# A helical minibinder against a retroviral-type aspartyl protease

The chemical problem at this site is a mixed surface: aliphatic and aromatic side chains lie along strands, among lysine, arginine and glutamate residues. A binder has to cover the nonpolar parts without stranding charges away from water. The target is a retroviral aspartyl protease from the TACK group, possibly a single domain of it. Every structure and binding outcome here comes from computation rather than experiment.

Target sequence: MGFLRIKARIWNVEDLSRATEVELLADTGAIYTVLPSSLLKSLGVKPIGRRRFRLTDNRIVERDIGVIGIQIGDRWSYTPVVFGDEGVYILGAVTLEELGLEVDPVKGVLKPAELLLF

Starting binder: SMSLEEFMALMKKVLGPERYARVMAEVDRRFRAAGGGSDPDDDDVLFDIMADVFIDAMERRRR

Folding the sequences together gives this model.
Amino acid sequence: MGFLRIKARIWNVEDLSRATEVELLADTGAIYTVLPSSLLKSLGVKPIGRRRFRLTDNRIVERDIGVIGIQIGDRWSYTPVVFGDEGVYILGAVTLEELGLEVDPVKGVLKPAELLLF
Amino acid sequence: SMSLEEFMALMKKVLGPERYARVMAEVDRRFRAAGGGSDPDDDDVLFDIMADVFIDAMERRRR
């Protein structure tokens, strides 16, 4: 899990020309996708709210949240994103679900998510 | 920071018309329950409620 890196194209919902490619670490233990605040601001992404998060060392931090467009392969969706620290590029569980993707732990790749009938 | 009009436009674009209507109905219920309409802080309260309901809707948590 911690070694699966995914190329994605991200863009400003309100201005599709403001887009870039990033490499994200797939981490189903993270609820939200996280990108550097400086990157999101450079794309013109504006915060819409704030959320509190518990860090792995049990500190509580408050972070801005925004919305971006994201594409992996031929799948795209709108997704919430956390304005995070420099160097933090995490692909979170909400985004994977929105794209209909899950991690294949045997092959170490993303695959189409299976639907549960029950 | 984002204006109220910009935020509403963003929500509508992201959610589409059906989910937007449901989100705004819940926002309205919470705003009325908070006594909306006579307090100088009403716009701040409305914005906070909109953010909470919108982010929850994107998480699909309410299903």

The 63-residue binder meets the target through helix 1, the short loop preceding it, and helix 3. Each mutant carries two replacements in the binder and is compared with the incumbent, the best design so far.

## The N-terminal contacts and the Tyr32 edge

When introduced into this binder, Met2Gln and Phe47Gln are predicted to impair binding. Met2 lies against the target's Lys46 and Ile48, while Phe47, in helix 3, grazes Ile48. Neither glutamine keeps a steady contact, so lost nonpolar cover is a plausible cause. The starting design remains the incumbent.

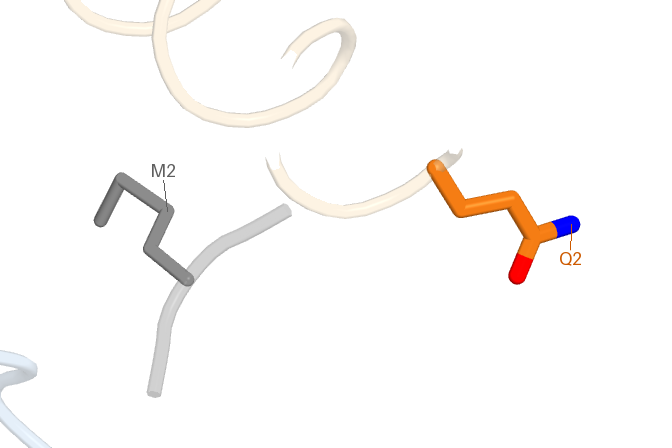
Met2Gln, with the old binder laid onto the new pose and no target residue near enough to draw; close-ups show old side chains in gray, new ones in orange and target residues in blue. The close-ups each come from a single predicted structure, whose polar contacts are dashed; the description keeps to bonds found in a majority of the models.

According to the prediction, Met2Ile with Val14Leu makes the binder far worse at holding the target. Val14, in helix 1, ordinarily rests on the target's Tyr78. Both replacements stay hydrophobic, but the mutant has no reliable pose from which to read a cause.

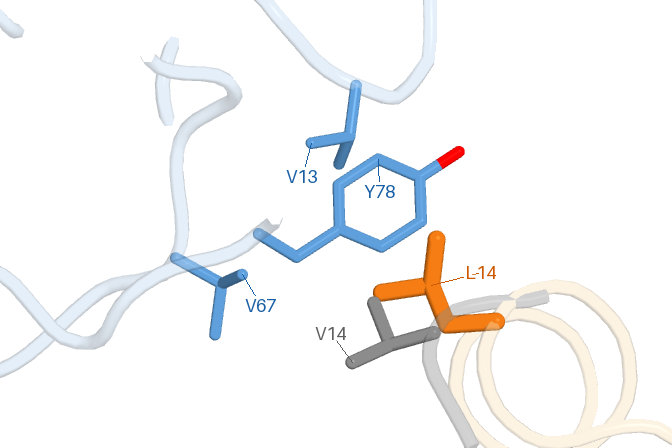
Val14Leu with the target's Val13, Val67 and Tyr78.

For Val45Leu with Glu59Ala, both in helix 3, predicted affinity goes up. Position 45 makes no steady target contact before or after. Ala59 still touches the target's Tyr32 but gives up the glutamate's hydrogen bond to it, and the binder's Met58 leaves the target's Thr79. Shedding a charge beside an aromatic ring may help, though the contacts do not establish this. The mutant becomes the incumbent.

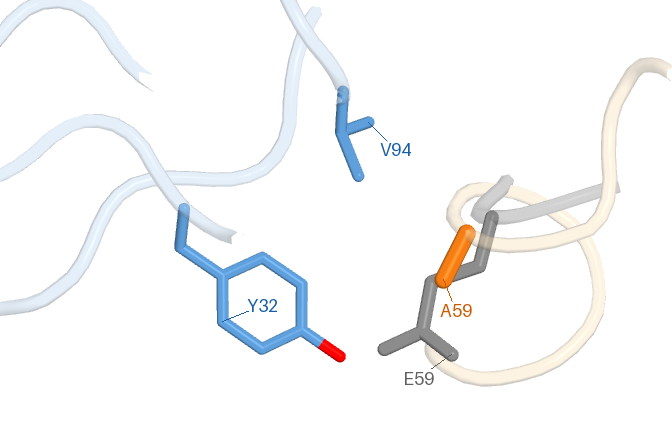
Glu59Ala with the target's Tyr32 and Val94.

With Glu6Ala and Lys13Phe in helix 1, the binder's modelled hold loosens sharply. Ala6 cannot form the salt bridge to the target's Lys46. Phe13 meets the target's Trp76 and Tyr78, abandoning the lysine's packing and hydrogen bond to the backbone of target Val13. The pose shifts, and the binder's Phe54 comes off the target's Ile48 and Val67. The two polar links may help keep the binder in register.

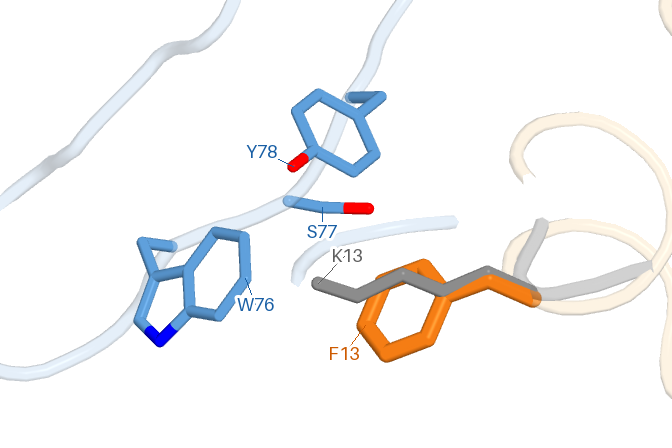
Lys13Phe with the target's Trp76, Ser77 and Tyr78, the old binder laid onto the new pose.

## Helix 3 and the C-terminal tail

Introducing Ile55Leu and Arg62His has little effect on predicted binding. In helix 3, leucine covers the same target residues as isoleucine: Ile48, Arg51 and Ile65. In the tail, His62 loses the arginine's contact with the target's Glu97. Small gains elsewhere, including binder Met58 returning to target Thr79, are not enough to displace the incumbent.

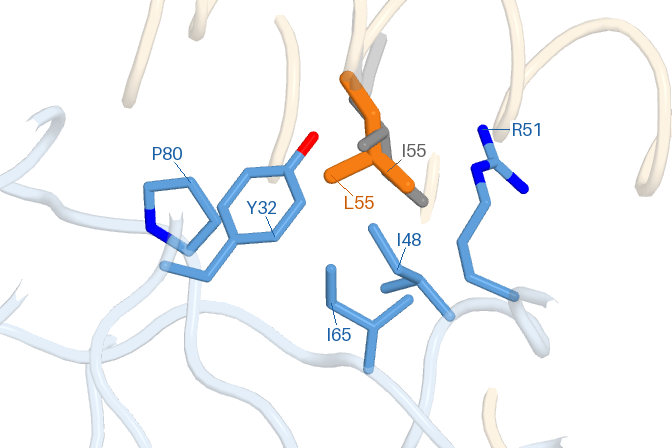
Ile55Leu with the target's Tyr32, Ile48, Arg51, Ile65 and Pro80.

By the prediction, Ser38Asp with Arg62His leaves the binder about as good at holding the target. Loop position 38 has no steady target contact with either side chain, and His62 this time meets the target's Val94 instead of Glu97. Two neutral results suggest that the arginine contributes little. Neither replacement is kept.

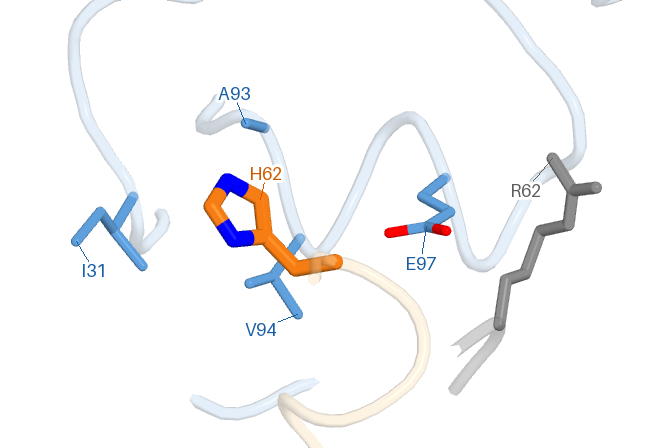
Arg62His with the target's Ile31, Ala93, Val94 and Glu97, the old binder laid onto the new pose.

## Helix 1 and the Ile48 patch

For Phe7Ile with Lys13Tyr, computed affinity goes down. Phe7, in helix 1, sits against the target's Ile48, which Ile7 only brushes. Tyr13 keeps contact with target Val13 and adds packing and a hydrogen bond to target Tyr78, but, like Phe13, it lacks the lysine's backbone hydrogen bond. Either loss could account for the decline.

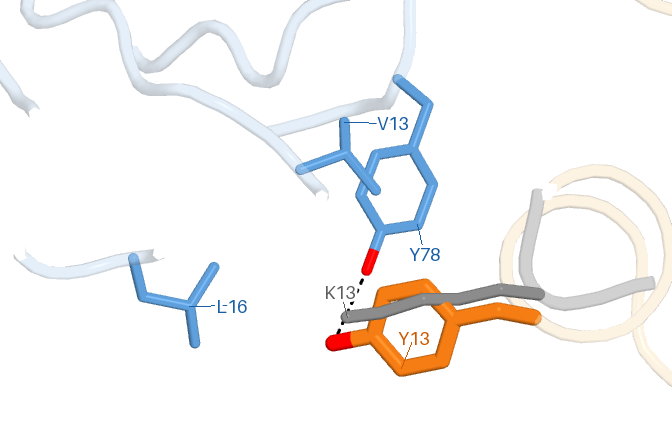
Lys13Tyr with the target's Val13, Leu16 and Tyr78.

Provided Phe7Leu and Phe47Ala are present, the binder's hold is expected to tighten. Leu7 maintains the packing on target Ile48, and position 47 has no steady target contact before or after. The binder's Leu10 now reaches the target's Val67. Removing two bulky rings may let helix 1 settle closer, although neither replacement can be credited alone. This mutant is the new incumbent.

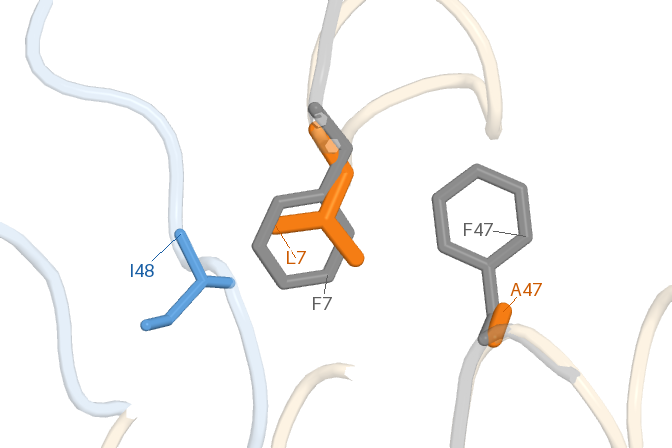
Phe7Leu and Phe47Ala with the target's Ile48.

Introduced together, Met2His and Val14Leu severely impair predicted binding. His2 keeps the target's Lys46, loses Ile48, and forms hydrogen bonds to target Glu14 and the backbone of Pro47. Leu14 spreads from the target's Tyr78 onto Val13 and Val67, while the binder's Leu10 loses both of those residues and its Lys13 stops packing on target Val13. The larger leucine appears to crowd out its neighbours.

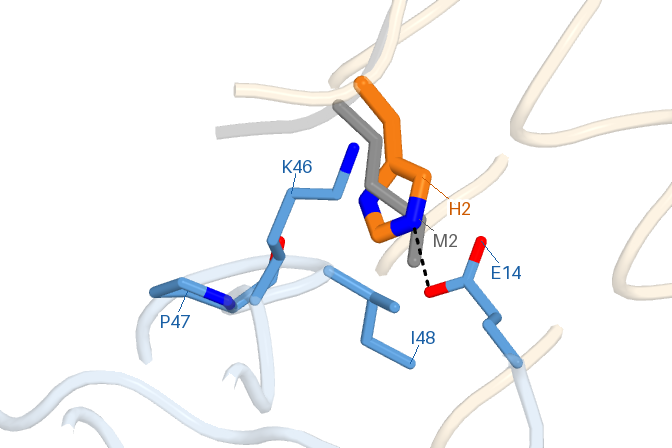
Met2His with the target's Glu14, Lys46, Pro47 and Ile48.

## Helix 3 across the target's strands

According to the prediction, Ile55Leu with Arg62Ile makes the binder better at holding the target. Leu55 retains the target's Ile48, Arg51 and Ile65 and adds Pro80. The binder's Ala51 gains target Ile48 and its Met58 gains target Tyr78 and Thr79, though a backbone hydrogen bond between binder Asp52 and target Arg51 disappears. Position 62 has no steady target contact before or after. Broader nonpolar packing may explain the gain, but Ile55Leu was neutral alongside His62 in an earlier incumbent, so the credit stays with the pair. Both are carried forward.

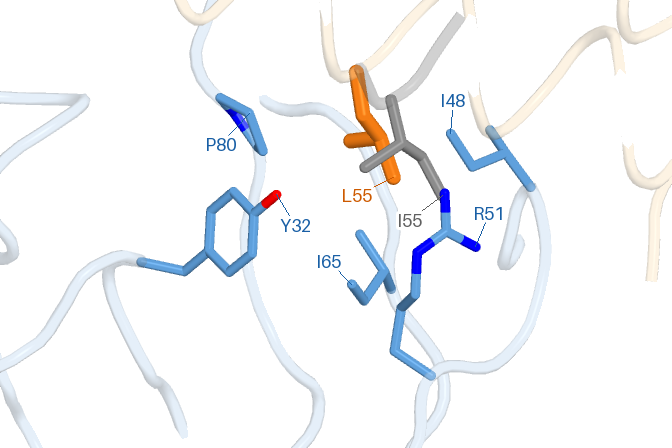
Ile55Leu with the target's Tyr32, Ile48, Arg51, Ile65 and Pro80.

For Met2Ile with Met58Trp, predicted affinity falls steeply. Ile2 preserves the contacts with target Lys46 and Ile48. Trp58 keeps the methionine's partners, the target's Val67, Tyr78, Thr79 and Pro80, and adds Val94 and Glu98, with a hydrogen bond to the latter. However, binder Leu55 leaves target Pro80. The contacts hardly explain so large a drop, but a rigid indole may fit poorly where a flexible chain lay.

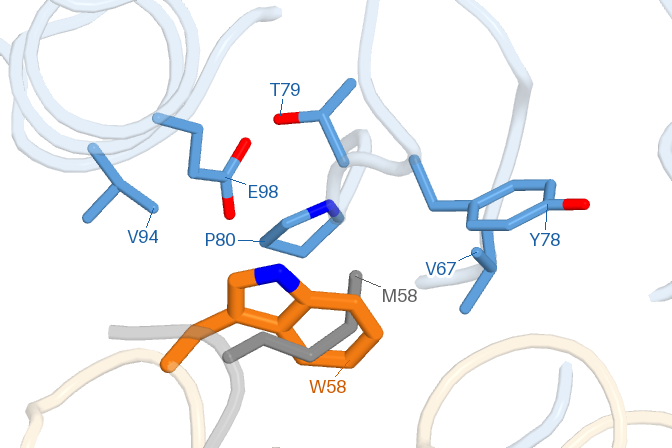
Met58Trp with the target's Val67, Tyr78, Thr79, Pro80, Val94 and Glu98.

With Phe54His and Arg60Met present, the expected hold loosens greatly. Phe54 covers the target's Ile48 and Val67, while Arg60, in the tail, only skims the target's Glu97. No dependable pose emerges. A polar imidazole over two aliphatic side chains is a likely liability, though Arg60Met may share the blame.

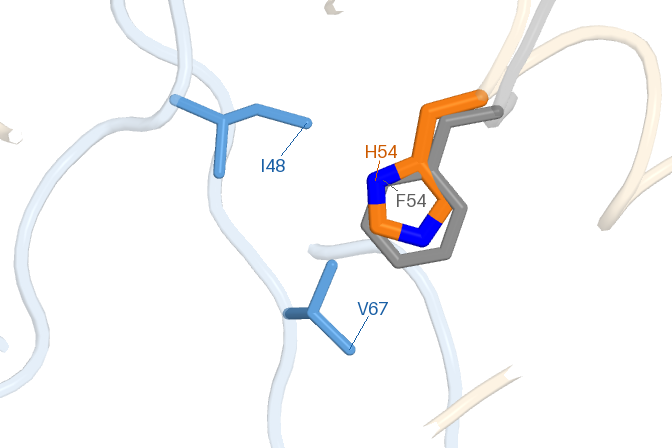
Phe54His with the target's Ile48 and Val67.

When introduced into the incumbent, Val14Leu and Arg60Phe strongly impair modelled binding. Phe60 lies against the target's Glu97 and Glu98, putting a nonpolar ring where a positive charge faced acidic residues. Leu14 again adds target Val13 to its Tyr78 contact, and the binder's Leu10 and Lys13 again lose their packing on Val13. Val14Leu has now accompanied a large decline with three different partners, which implicates it without isolating it.

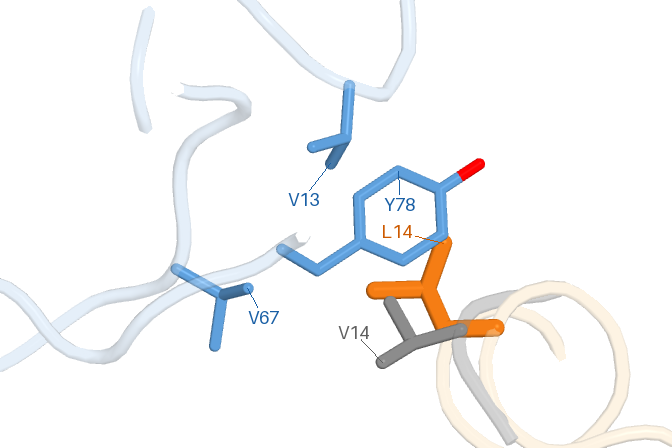
Val14Leu with the target's Val13, Val67 and Tyr78.

The prediction has Leu7Met with Met58Tyr making the binder much worse at holding the target. Met7 still contacts target Ile48. Tyr58 keeps the target's Pro80 but trades Val67, Tyr78 and Thr79 for Val94 and Glu98, and the binder's Ala51 and Leu55 both leave target Ile48. As with tryptophan, a ring here seems to disturb the seating of helix 3.

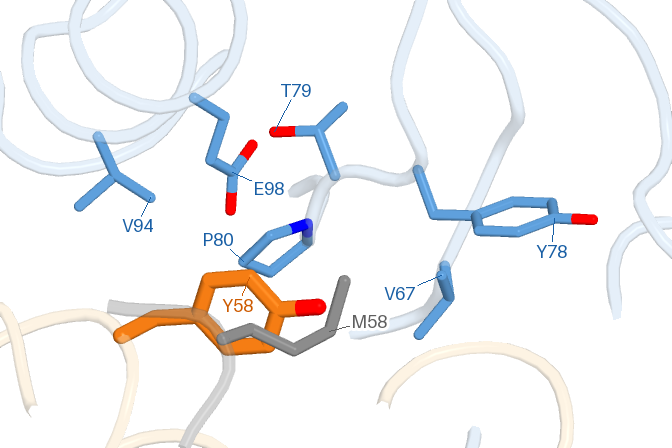
Met58Tyr with the target's Val67, Tyr78, Thr79, Pro80, Val94 and Glu98.

## The rim and the Val67 patch

For Ser1Met with Ala59Phe, computed affinity goes down. Ser1 only grazes the target's Pro47, whereas Met1 lies along Pro47, Ile48 and Gly49. Ala59 lightly touches the target's Val94 and Glu97, whereas Phe59 presses on Ile31 and Val94. The binder's Met2 loses target Ile48, so the added bulk may displace useful packing.

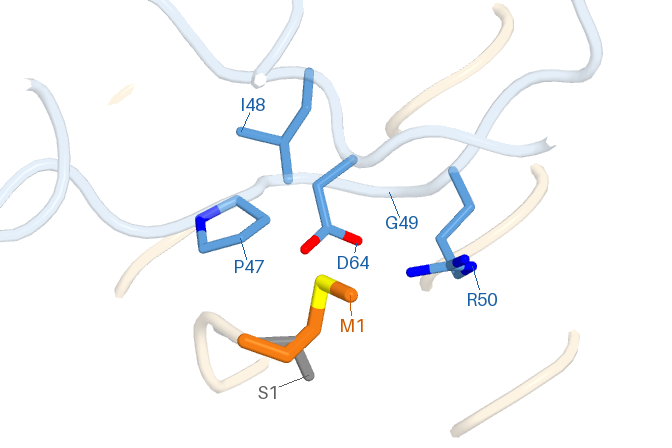
Ser1Met with the target's Pro47, Ile48, Gly49, Arg50 and Asp64.

With Leu10Phe and Phe54Leu in place, the binder's predicted hold stays about the same. Phe10 extends from the target's Val13 and Val67 to Glu14 and Ile48, while Leu54 scarcely reaches the Ile48 and Val67 that Phe54 covered. The ring in helix 1 may compensate for the one removed from helix 3. The salt bridge from binder Glu6 to target Lys46 is also lost, with no evident net cost. The incumbent stands.

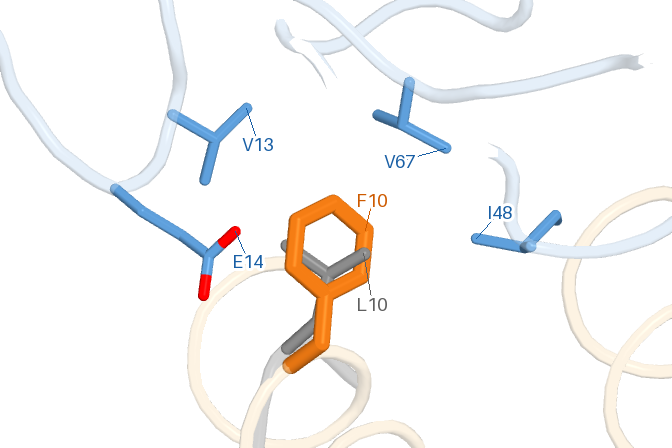
Leu10Phe with the target's Val13, Glu14, Ile48 and Val67.

## The whole interface

The best design carries Phe7Leu, Val45Leu, Phe47Ala, Ile55Leu, Glu59Ala and Arg62Ile. It is predicted to bind far better than the starting design, and its interface is modelled with confidence.

Final binder: SMSLEELMALMKKVLGPERYARVMAEVDRRFRAAGGGSDPDDDDLLADIMADVFLDAMARRIR

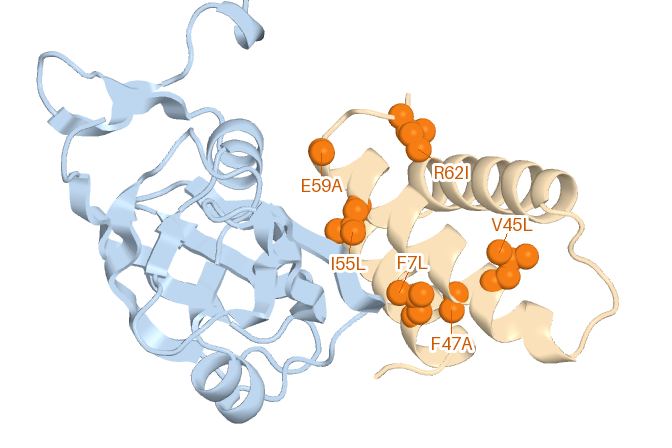
The final complex, with the target in pale blue, the binder in pale orange and side chains that differ from the start as orange spheres.

The predictions favor close nonpolar cover of the target's Ile48, Val67 and the stretch from Tyr78 to Pro80. In the binder, that means Met2, Leu7 and Ala51 on Ile48, a moderate aliphatic such as Leu55 reaching Pro80, and flexible Met58 across the strands. Leu10 and Phe54 cover Val67, and the ring can apparently move between these positions. Small Val14 suits the target's Tyr78.

Around this core, the favored design has salt bridges from binder Glu6 to target Lys46, possibly dispensable, and from binder Asp52 to target Arg51, which no replacement tests. The binder's Lys13 supplies a hydrogen bond to the backbone of target Val13.

Because replacements come in pairs, the cautions are inferences. The predictions disfavor leucine at binder position 14, aromatic rings at 13, 58 and 59, polar side chains at 2 and 54, and possibly nonpolar substitutes for Arg60. Extra contacts from a larger side chain appear to be poor value when they push its neighbours off the target.